Mutating a minibinder against a bacterial response regulator domain

The target is a bacterial response regulatory domain-containing protein.

Target sequence: MKTILVFDRYPNMLKAFDRFLSQEKYRVLTTNTLEEAFGIINVVRVDLMIMDTGKNSEELILKTEKIIREKNLTLPILLTATYNDTLTEKAARELGAAYIILKPFDPKDMKRVIRELIKKNNLN

Starting binder: MTEENLKLVKAYYLKNGPEQVSIDNDDNVEELRELYFGDLSDDEIRDAMEYVVFRIIGAILYKKYQ

Predicted starting complex, target first:
């Protein structure tokens, strides 16, 4: 069973992801703090992280990538960004994010992307 | 889920406060059933709520903070 970690600032988004992904037979872990997300990554094998970009997205991504490197983990990161957010693809590329999806998103598209990222990770 | 049903769920979120309504809150689900969706199961109502969060309410909340 594959485990997905969701980091998002809004409890309702976390609850929607939890229900949606659990119905897809994933084990779902949710958090609204990066510190808790890092604690989870340290003790639980996570197959995909879905990560809300916010005001300090570059700092958050750099911290996450550093921990992944230090723990020698193979953890793809799916970033979610707002339509009006100027999240730079350069910062995401430098940090090795596996995919970026814009908010608002269609749950069917999110489901397809998640399956592809998890499938690709399994082959490696 | 029909476009009309999604409009009703969106209106419910906006009237009650998008951060105050939750898909795991049985009172919100039962109110939606009583107001609009007497024929729908809890799961069908929660599916509509989930879709509205991903497609509509999430965008509104994130714009407010961006």
């Amino acid at each position: 069973m594959k485990t997905i970690l969701v980091f998002d600032r809004y409890p309702n988004m976390l609850k929607a992801f939890d229900r949606f992904l659990s119905q897809e037979k994933y084990r779902v872990l949710t958090t609204n703090t990066l510190e808790e997300a890092f604690g989870i990554i340290n003790v639980v094998r996570v197959d995909l992280m879905i990560m809300d970009t916010g005001k300090n997205s570059e700092e958050l991504i750099l911290k996450t990538e550093k921990i992944i490197r230090e723990k020698n983990l193979t953890l793809p990161i799916l970033l979610t960004a707002t339509y009006n957010d100027t999240l730079t693809e350069k910062a995401a590329r430098e940090l090795g994010a596996a995919y970026i999806i814009l908010k608002p998103f269609d749950p069917k598209d999110m489901k397809r992307v998640i399956r592809e990222l998890i499938k690709k990770n399994n082959l490696n | 889920m029909t476009e009309e049903n999604l409009k009703l769920v969106k209106a419910y979120y906006l009237k009650n406060g998008p951060e105050q309504v939750s898909i795991d809150n049985d009172d919100n689900v039962e109110e939606l059933r009583e107001l609009y969706f007497g024929d729908l199961s809890d799961d069908e109502i929660r599916d509509a709520m989930e879709y509205v969060v991903f497609r509509i309410i999430g965008a509104i909340l994130y714009k407010k903070y961006q």

All structures here are computed rather than measured, so read every effect on binding as a prediction.

What does L6->M + S22->D + I23->D do to the starting binder? L6 in helix 1 has no stable contact, while loop residue S22 hydrogen-bonds to target K15 and I23 rests against target K15, A16 and R19.

Prediction: Computed binding goes down sharply, and no reliable complex emerges. Putting a charge where I23 covered a small nonpolar patch may be costly, though the mutations cannot be separated. The starting design remains the current lead.

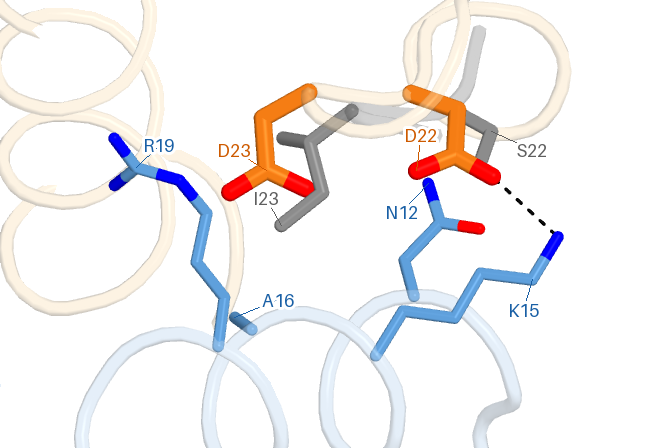
S22->D + I23->D near target N12, K15, A16 and R19, with old side chains gray, new ones orange and target residues blue. Dashes in these pictures mark polar contacts in a single prediction; only those that persist from model to model count as bonds in the text.

How does I23->E + D24->Y + Y62->I + Q66->K fare? Besides I23, it replaces D24, salt-bridged to target K15, and Q66, which touches target T82. Y62 in helix 3 hydrogen-bonds to target D8 and K103 and lies against R9, Y10, M13 and T82.

Prediction: The mutant is far inferior by the score and cannot be placed with confidence. Isoleucine has neither the ring nor the hydroxyl of Y62, which is one plausible cause.

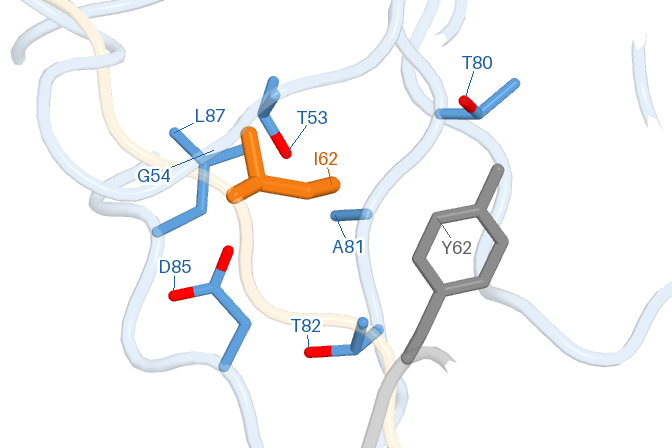
Y62->I laid onto the earlier pose, with target T53, T80, A81 and T82.

What follows from E19->T + A59->M + Y62->A + Y65->R? Y62 changes along with its helix neighbor A59, which touches target P104. In the loops, E19 grazes target Y10 and N12, and Y65 leans on target Y10.

Prediction: This mutant underperforms in silico. M59 reaches target K103 as well as P104, but T19 and A62 make only glancing contacts, R65 holds none, and binder R55 leaves target P107. Losing both tyrosines probably outweighs the methionine's extra reach.

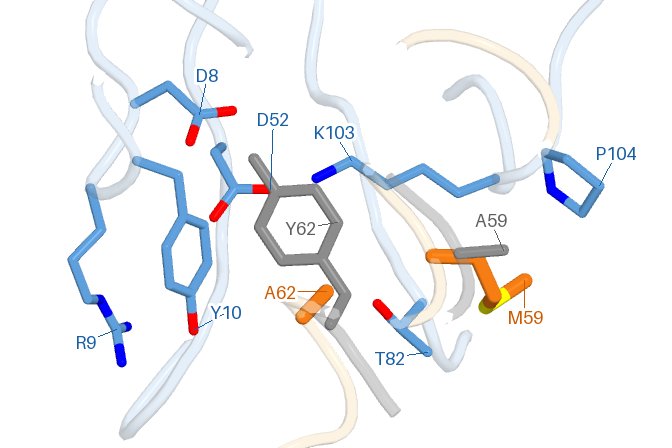
Y62->A + A59->M with target D8, Y10, T82, K103 and P104.

Does V21->A + I23->M + Y65->I, which alters no charges, help or hurt? All are loop positions: V21 makes a backbone hydrogen bond with target N12, I23 covers the patch around target A16, and Y65 meets target Y10.

Prediction: The calculation strongly disfavors it. There is no dependable bound structure, so contacts cannot explain why.

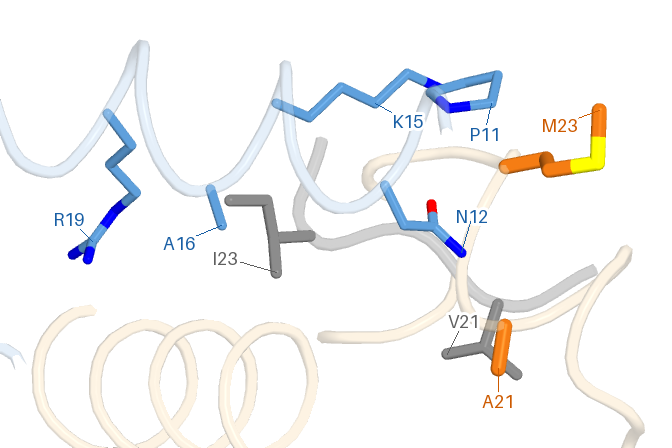
I23->M + V21->A overlaid on the earlier pose, beside target N12, K15, A16 and R19.

What about D47->I + V53->L + R55->L + Y65->Q? Along helix 3, D47 forms a salt bridge with target R19, V53 sits against target M13 and A16, and R55 touches target P107. Y65 contacts target Y10.

Prediction: By the model, this mutant is much less likely to bind, and its placement is uncertain. Isoleucine cannot keep the salt bridge, and the larger L53 might crowd the target helix.

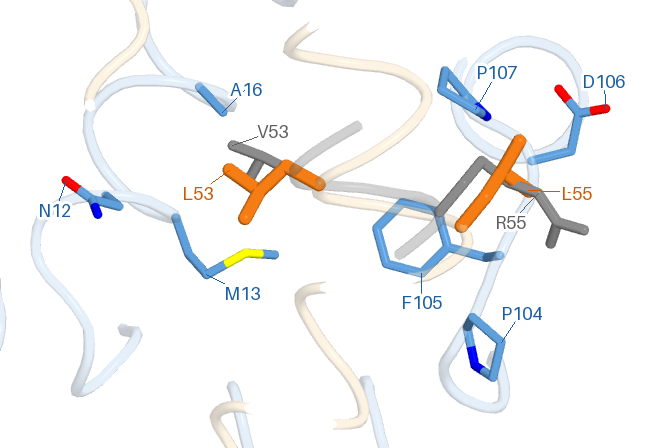
R55->L + V53->L with target M13, A16, F105 and P107.

Where does Y51->E + G58->S + I60->D leave the design? In helix 3, Y51 lies against target P107, G58 brushes target M13, and I60 has no lasting partner on the target.

Prediction: Computed binding goes up, and all three mutations enter the current lead. E51 and D60 make no stable contact, and S58 only skims target P104. Elsewhere, binder F54 gains a backbone-to-backbone hydrogen bond with target F105 and V53 meets target N12, while Y62 loses its bond to target D8 and its contact with M13. The benefit may be indirect, coming from a reseated helix.

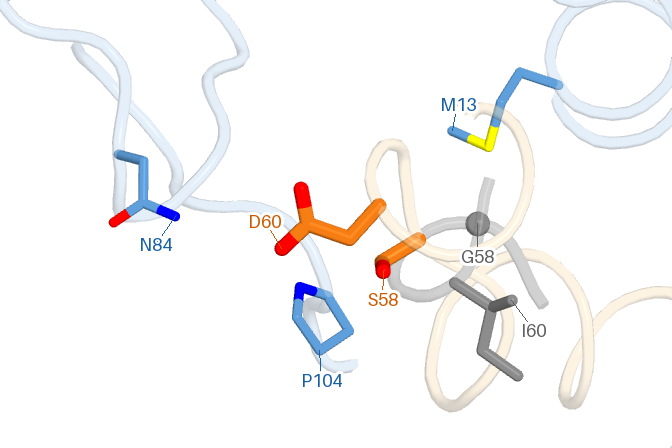
G58->S + I60->D with target M13, N84 and P104.

How does Y13->V + E50->Q + R55->K + D60->K compare with the current lead? Y13 in helix 1 grazes target N12, E50 pairs with target R19 and touches F20, R55 meets target P107, and D60 has no regular contact.

Prediction: It underperforms badly in silico, giving no trustworthy complex. Removing two acids and adding a lysine may suit the target's basic K15 and R19 poorly.

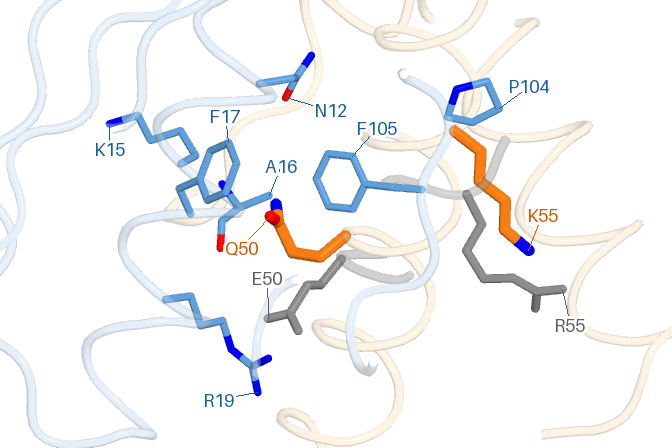
E50->Q + R55->K laid onto the earlier pose, near target K15, A16, R19 and F105.

What is the effect of D47->L + A59->V + K63->E? D47 is salt-bridged to target R19, while A59 and loop residue K63 have no persistent contacts in the current lead.

Prediction: The mutant is inferior by the score. V59 finds target Y10 and E63 touches target K55, but L47 merely brushes target Q23. Binder D43 also loses its backbone hydrogen bond with target R19, and binder R46 lies close to that like charge. Poorer pairing around R19 is the likely cost.

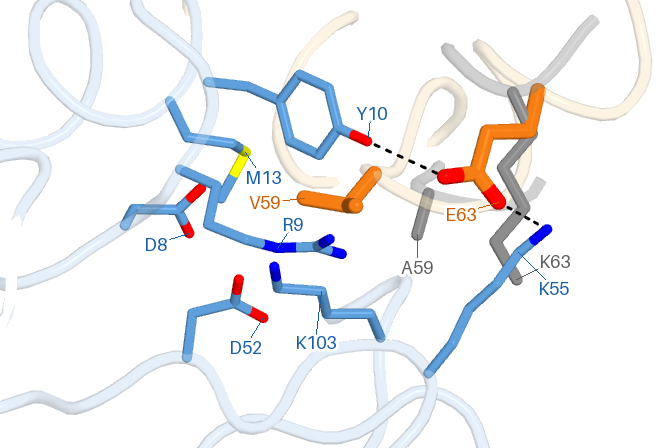
A59->V + K63->E with target Y10, M13, K55 and K103.

What happens with P18->I + I23->M + D43->E + E50->M? In the loop, P18 has a backbone hydrogen bond with target N12, and I23 now touches only target A16. In helix 3, D43 and E50 both form salt bridges with target R19, and E50 also touches target F20.

Prediction: The calculation favors this mutant, which becomes the current lead. I18 and E43 preserve the earlier bonds, M23 spreads across target K15, A16 and R19, and M50 covers target A16, R19 and F20. Binder D47 gains a hydrogen bond to target Q23, although R46 sits near target R19. Flexible methionines plausibly fit this partly nonpolar helix face well enough to repay the lost salt bridge.

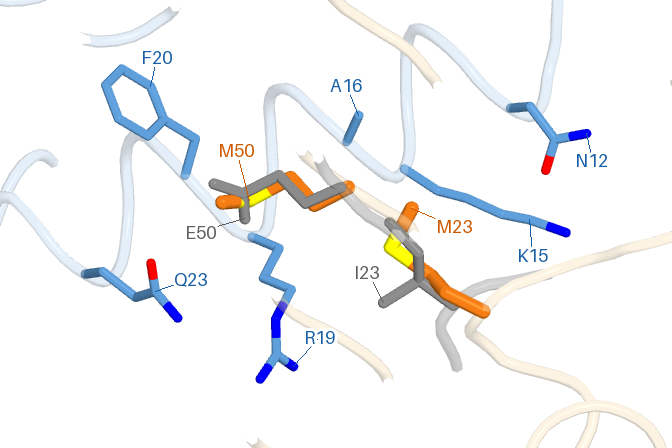
E50->M + I23->M against target K15, A16, R19 and F20.

How does the binder respond to Y13->F + E43->K + R46->N + F54->R? Y13 skims target N12, and E43 and R46 both contact target R19. F54 in helix 3 nestles among target M13, A16, F17, F20, F105 and P107.

Prediction: Computed binding falls steeply, with no credible bound arrangement. R54 would bury a charge in a hydrophobic pocket, and K43 would face the positive target R19. Either could be responsible.

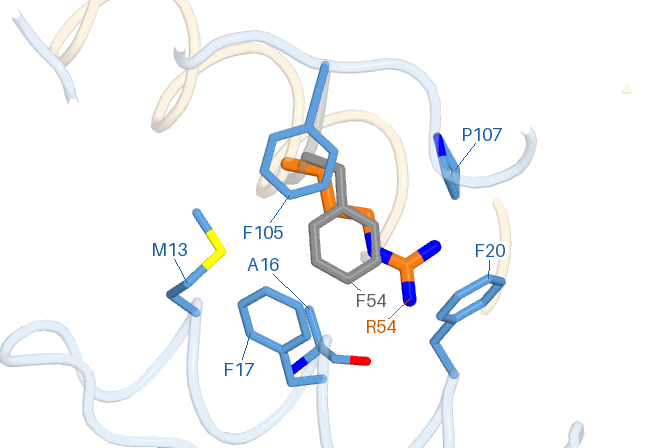
F54->R overlaid on the earlier pose, among target M13, F17, F20 and F105.

Which way does M23->I + M50->V + R55->W + S58->G move the design? Both methionines lie over target A16 and R19, R55 touches target P107, and S58 now contacts target K103.

Prediction: The model rates it less likely to bind. W55 spans target F105, D106 and P107, but I23 keeps only target A16, V50 loses target F20, and G58 just grazes target M13. The shorter side chains appear to give up more than tryptophan adds.

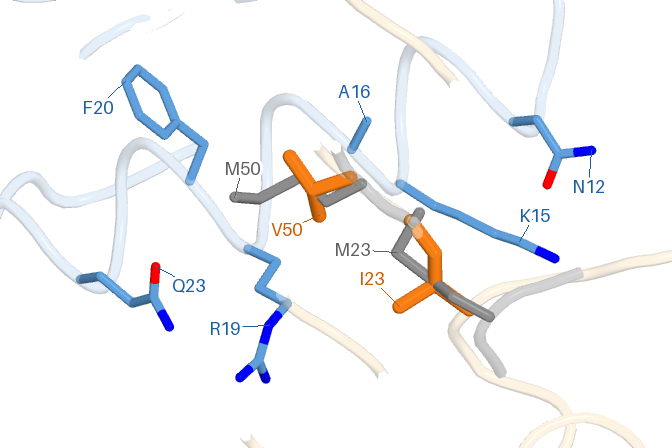
M50->V + M23->I with target K15, A16, R19 and F20.

What comes of D24->Y + N25->D + A48->L? D24 rests against target K15, while its loop neighbor N25 and A48 in helix 3 have no steady partners.

Prediction: It is disfavored by the calculation. Y24 still touches target K15, D25 and L48 stay unengaged, and binder E51 picks up target P107. These contacts do not account for the decline.

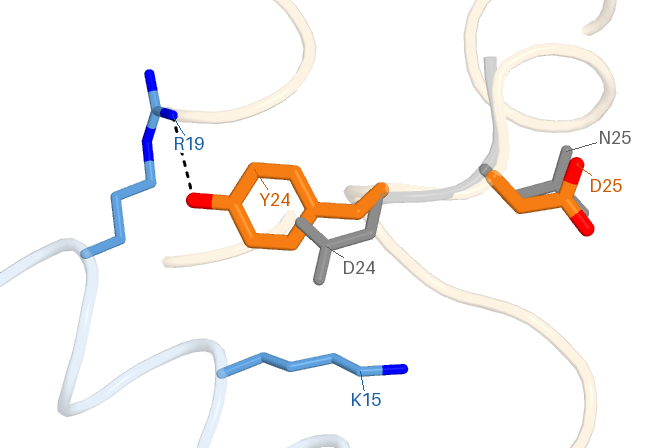
D24->Y + N25->D beside target K15 and R19.

How do the conservative swaps E19->D + R46->K + F54->Y + R55->K fare? E19 brushes target N12, R46 lies against target R19, F54 fills the hydrophobic pocket, and R55 touches target P107.

Prediction: By the score the mutant is far inferior, and its position on the target is unresolved. Tyrosine's hydroxyl may lack a partner in the pocket, though the other swaps could contribute.

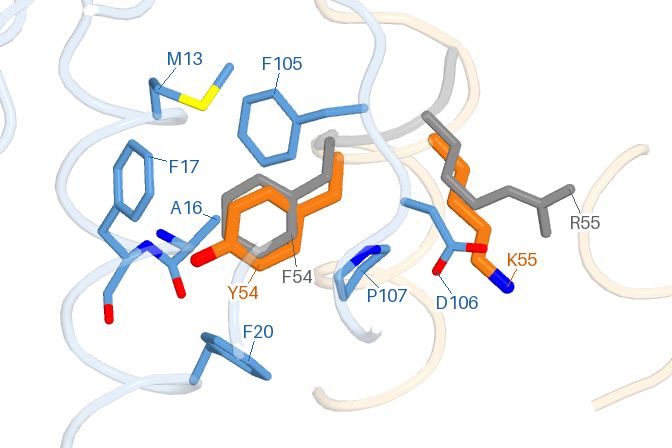
F54->Y + R55->K with target F17, F20, F105 and P107.

What does E43->N + F54->M + Q66->G do? E43 is salt-bridged to target R19, F54 occupies the pocket, and terminal Q66 now has no stable contact.

Prediction: Computed binding goes down. N43 hydrogen-bonds to target R19 without the charge pairing. M54 keeps the backbone bond to target F105 and most pocket contacts but loses target M13. Methionine seems an incomplete substitute for the ring, and the missing salt bridge may matter too.

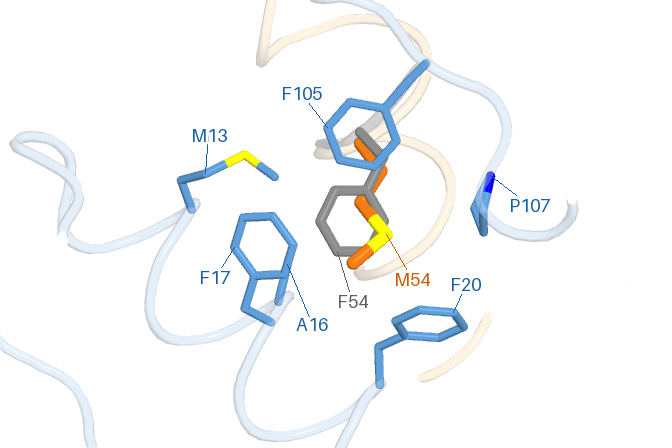
F54->M among target M13, A16, F17, F20, F105 and P107.

What is expected of V21->T + M23->Y + D47->W + S58->W? V21 has a backbone bond with target N12, M23 covers target K15, A16 and R19, D47 bonds to target R19 and Q23, and S58 touches target K103.

Prediction: The mutant underperforms by a wide margin in silico and yields no convincing complex. Three large aromatic side chains may overcrowd the interface while removing an acid from beside target R19.

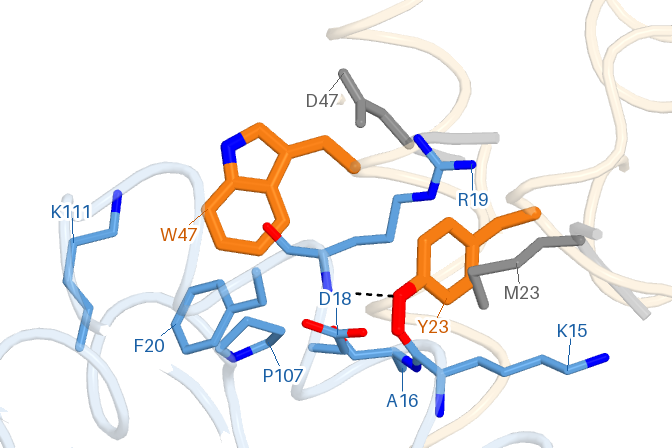
M23->Y + D47->W near target K15, A16, R19 and F20.

How does R46->V + D47->N + F54->W turn out? R46 holds a like charge near target R19, D47 forms a salt bridge with that arginine, and F54 sits in the pocket.

Prediction: It is heavily disfavored by the calculation. V46 still touches target R19, and N47 hydrogen-bonds to target R19 and Q23. W54 reaches target M110 but loses M13. Binder V53 also leaves target M13, A59 leaves target P104, and E43 loses its backbone bond with target R19. The bigger ring may be displacing helix 3, compounding the loss of the salt bridge.

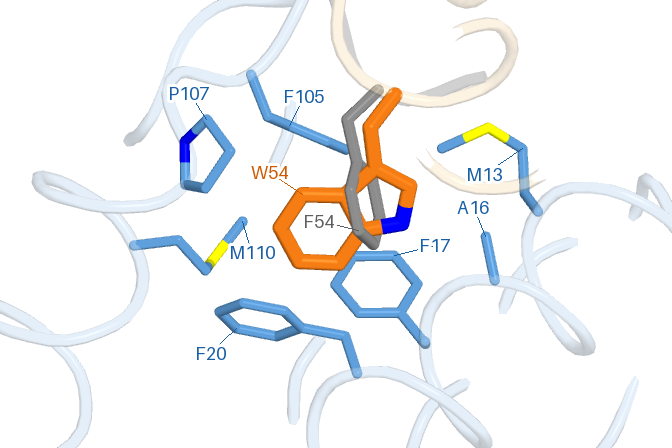
F54->W with target M13, F17, F20, F105 and M110.

What if M23->I + M50->E + S58->G restores three starting residues? The methionines together cover target K15, A16, R19 and F20, and S58 meets target K103.

Prediction: Binding becomes far less likely, by the model. E50 regains its salt bridge with target R19 but misses A16, I23 touches only target A16, and G58 disengages. Binder D47 loses its bond to target Q23. Nonpolar coverage here seems worth more than another salt bridge.

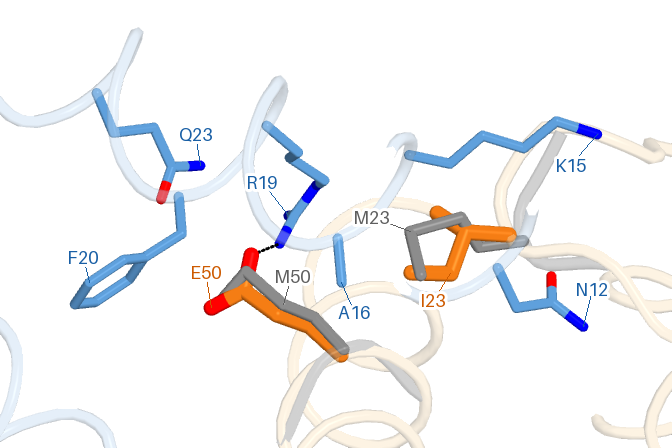
M50->E + M23->I with target A16, R19, F20 and Q23.

What results from the loop mutations S22->D + D24->Y + L40->F? S22 now only skims target N12 and K15, D24 rests on target K15, and L40 has no consistent contact.

Prediction: The mutant outperforms the current lead in silico and replaces it. D22 forms a salt bridge with target K15, and Y24 lies against target K15 and R19, hydrogen-bonding to the latter. F40 stays unengaged, binder A59 loses target P104, and E51 nears the like-charged target D106. Both S22->D and D24->Y appeared earlier in disfavored mutants, so they may work as a pair, though their companion mutations also differed.

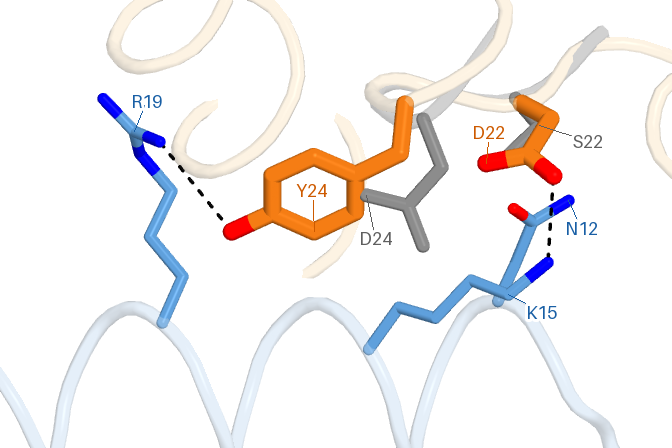
D24->Y + S22->D with target N12, K15 and R19.

How does D22->A + F54->V + S58->Q compare? D22 pairs with target K15, F54 fills the pocket, and S58 touches target M13 and K103.

Prediction: Computed binding drops greatly, and no reliable placement is found. Valine probably leaves the pocket underfilled, while alanine cannot form the salt bridge.

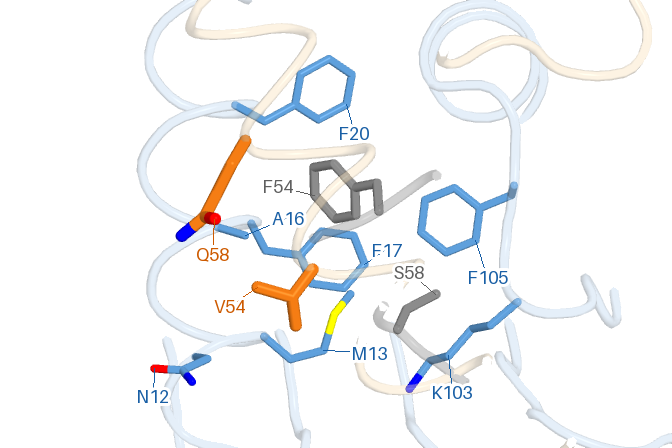
F54->V + S58->Q with target M13, F17, F20, K103 and F105.

The best design overall, far superior to the start by the score and confidently modeled, carries P18->I + S22->D + I23->M + D24->Y + L40->F + D43->E + E50->M + Y51->E + G58->S + I60->D.

Final binder: MTEENLKLVKAYYLKNGIEQVDMYNDDNVEELRELYFGDFSDEEIRDAMMEVVFRIISADLYKKYQ

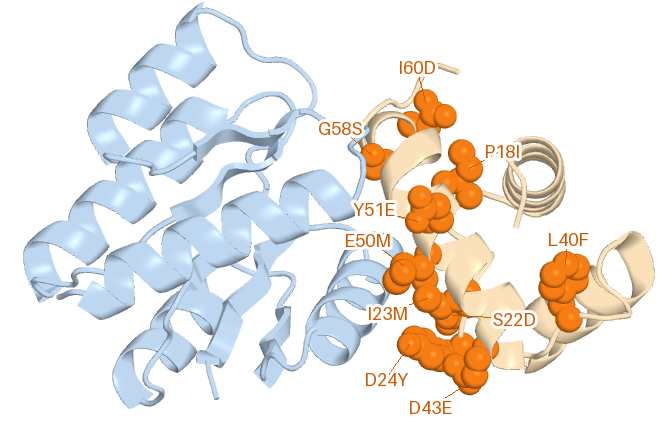
The whole final complex, with the target pale blue, the binder pale orange and the mutated side chains as orange spheres.

The predictions favor a phenylalanine at binder position 54, set among target M13, A16, F17, F20, F105 and P107 and bonded backbone to backbone with F105. They also favor acids at binder 43 and 47 for target R19, methionines at 23 and 50 over target A16, and an acid at 22 together with a tyrosine at 24 for target K15 and R19. Binder 18 and 21 make backbone hydrogen bonds with target N12, while L61 and Y62 cover target Y10 and M13, with Y62 hydrogen-bonding to target D8 and K103.

The predictions argue against replacing binder F54 or Y62, removing the acids at 43 or 47, or putting a charge at 23, since every mutant that did so was disfavored. Because mutations always came in groups, these preferences are inferred from recurring patterns rather than from isolated changes.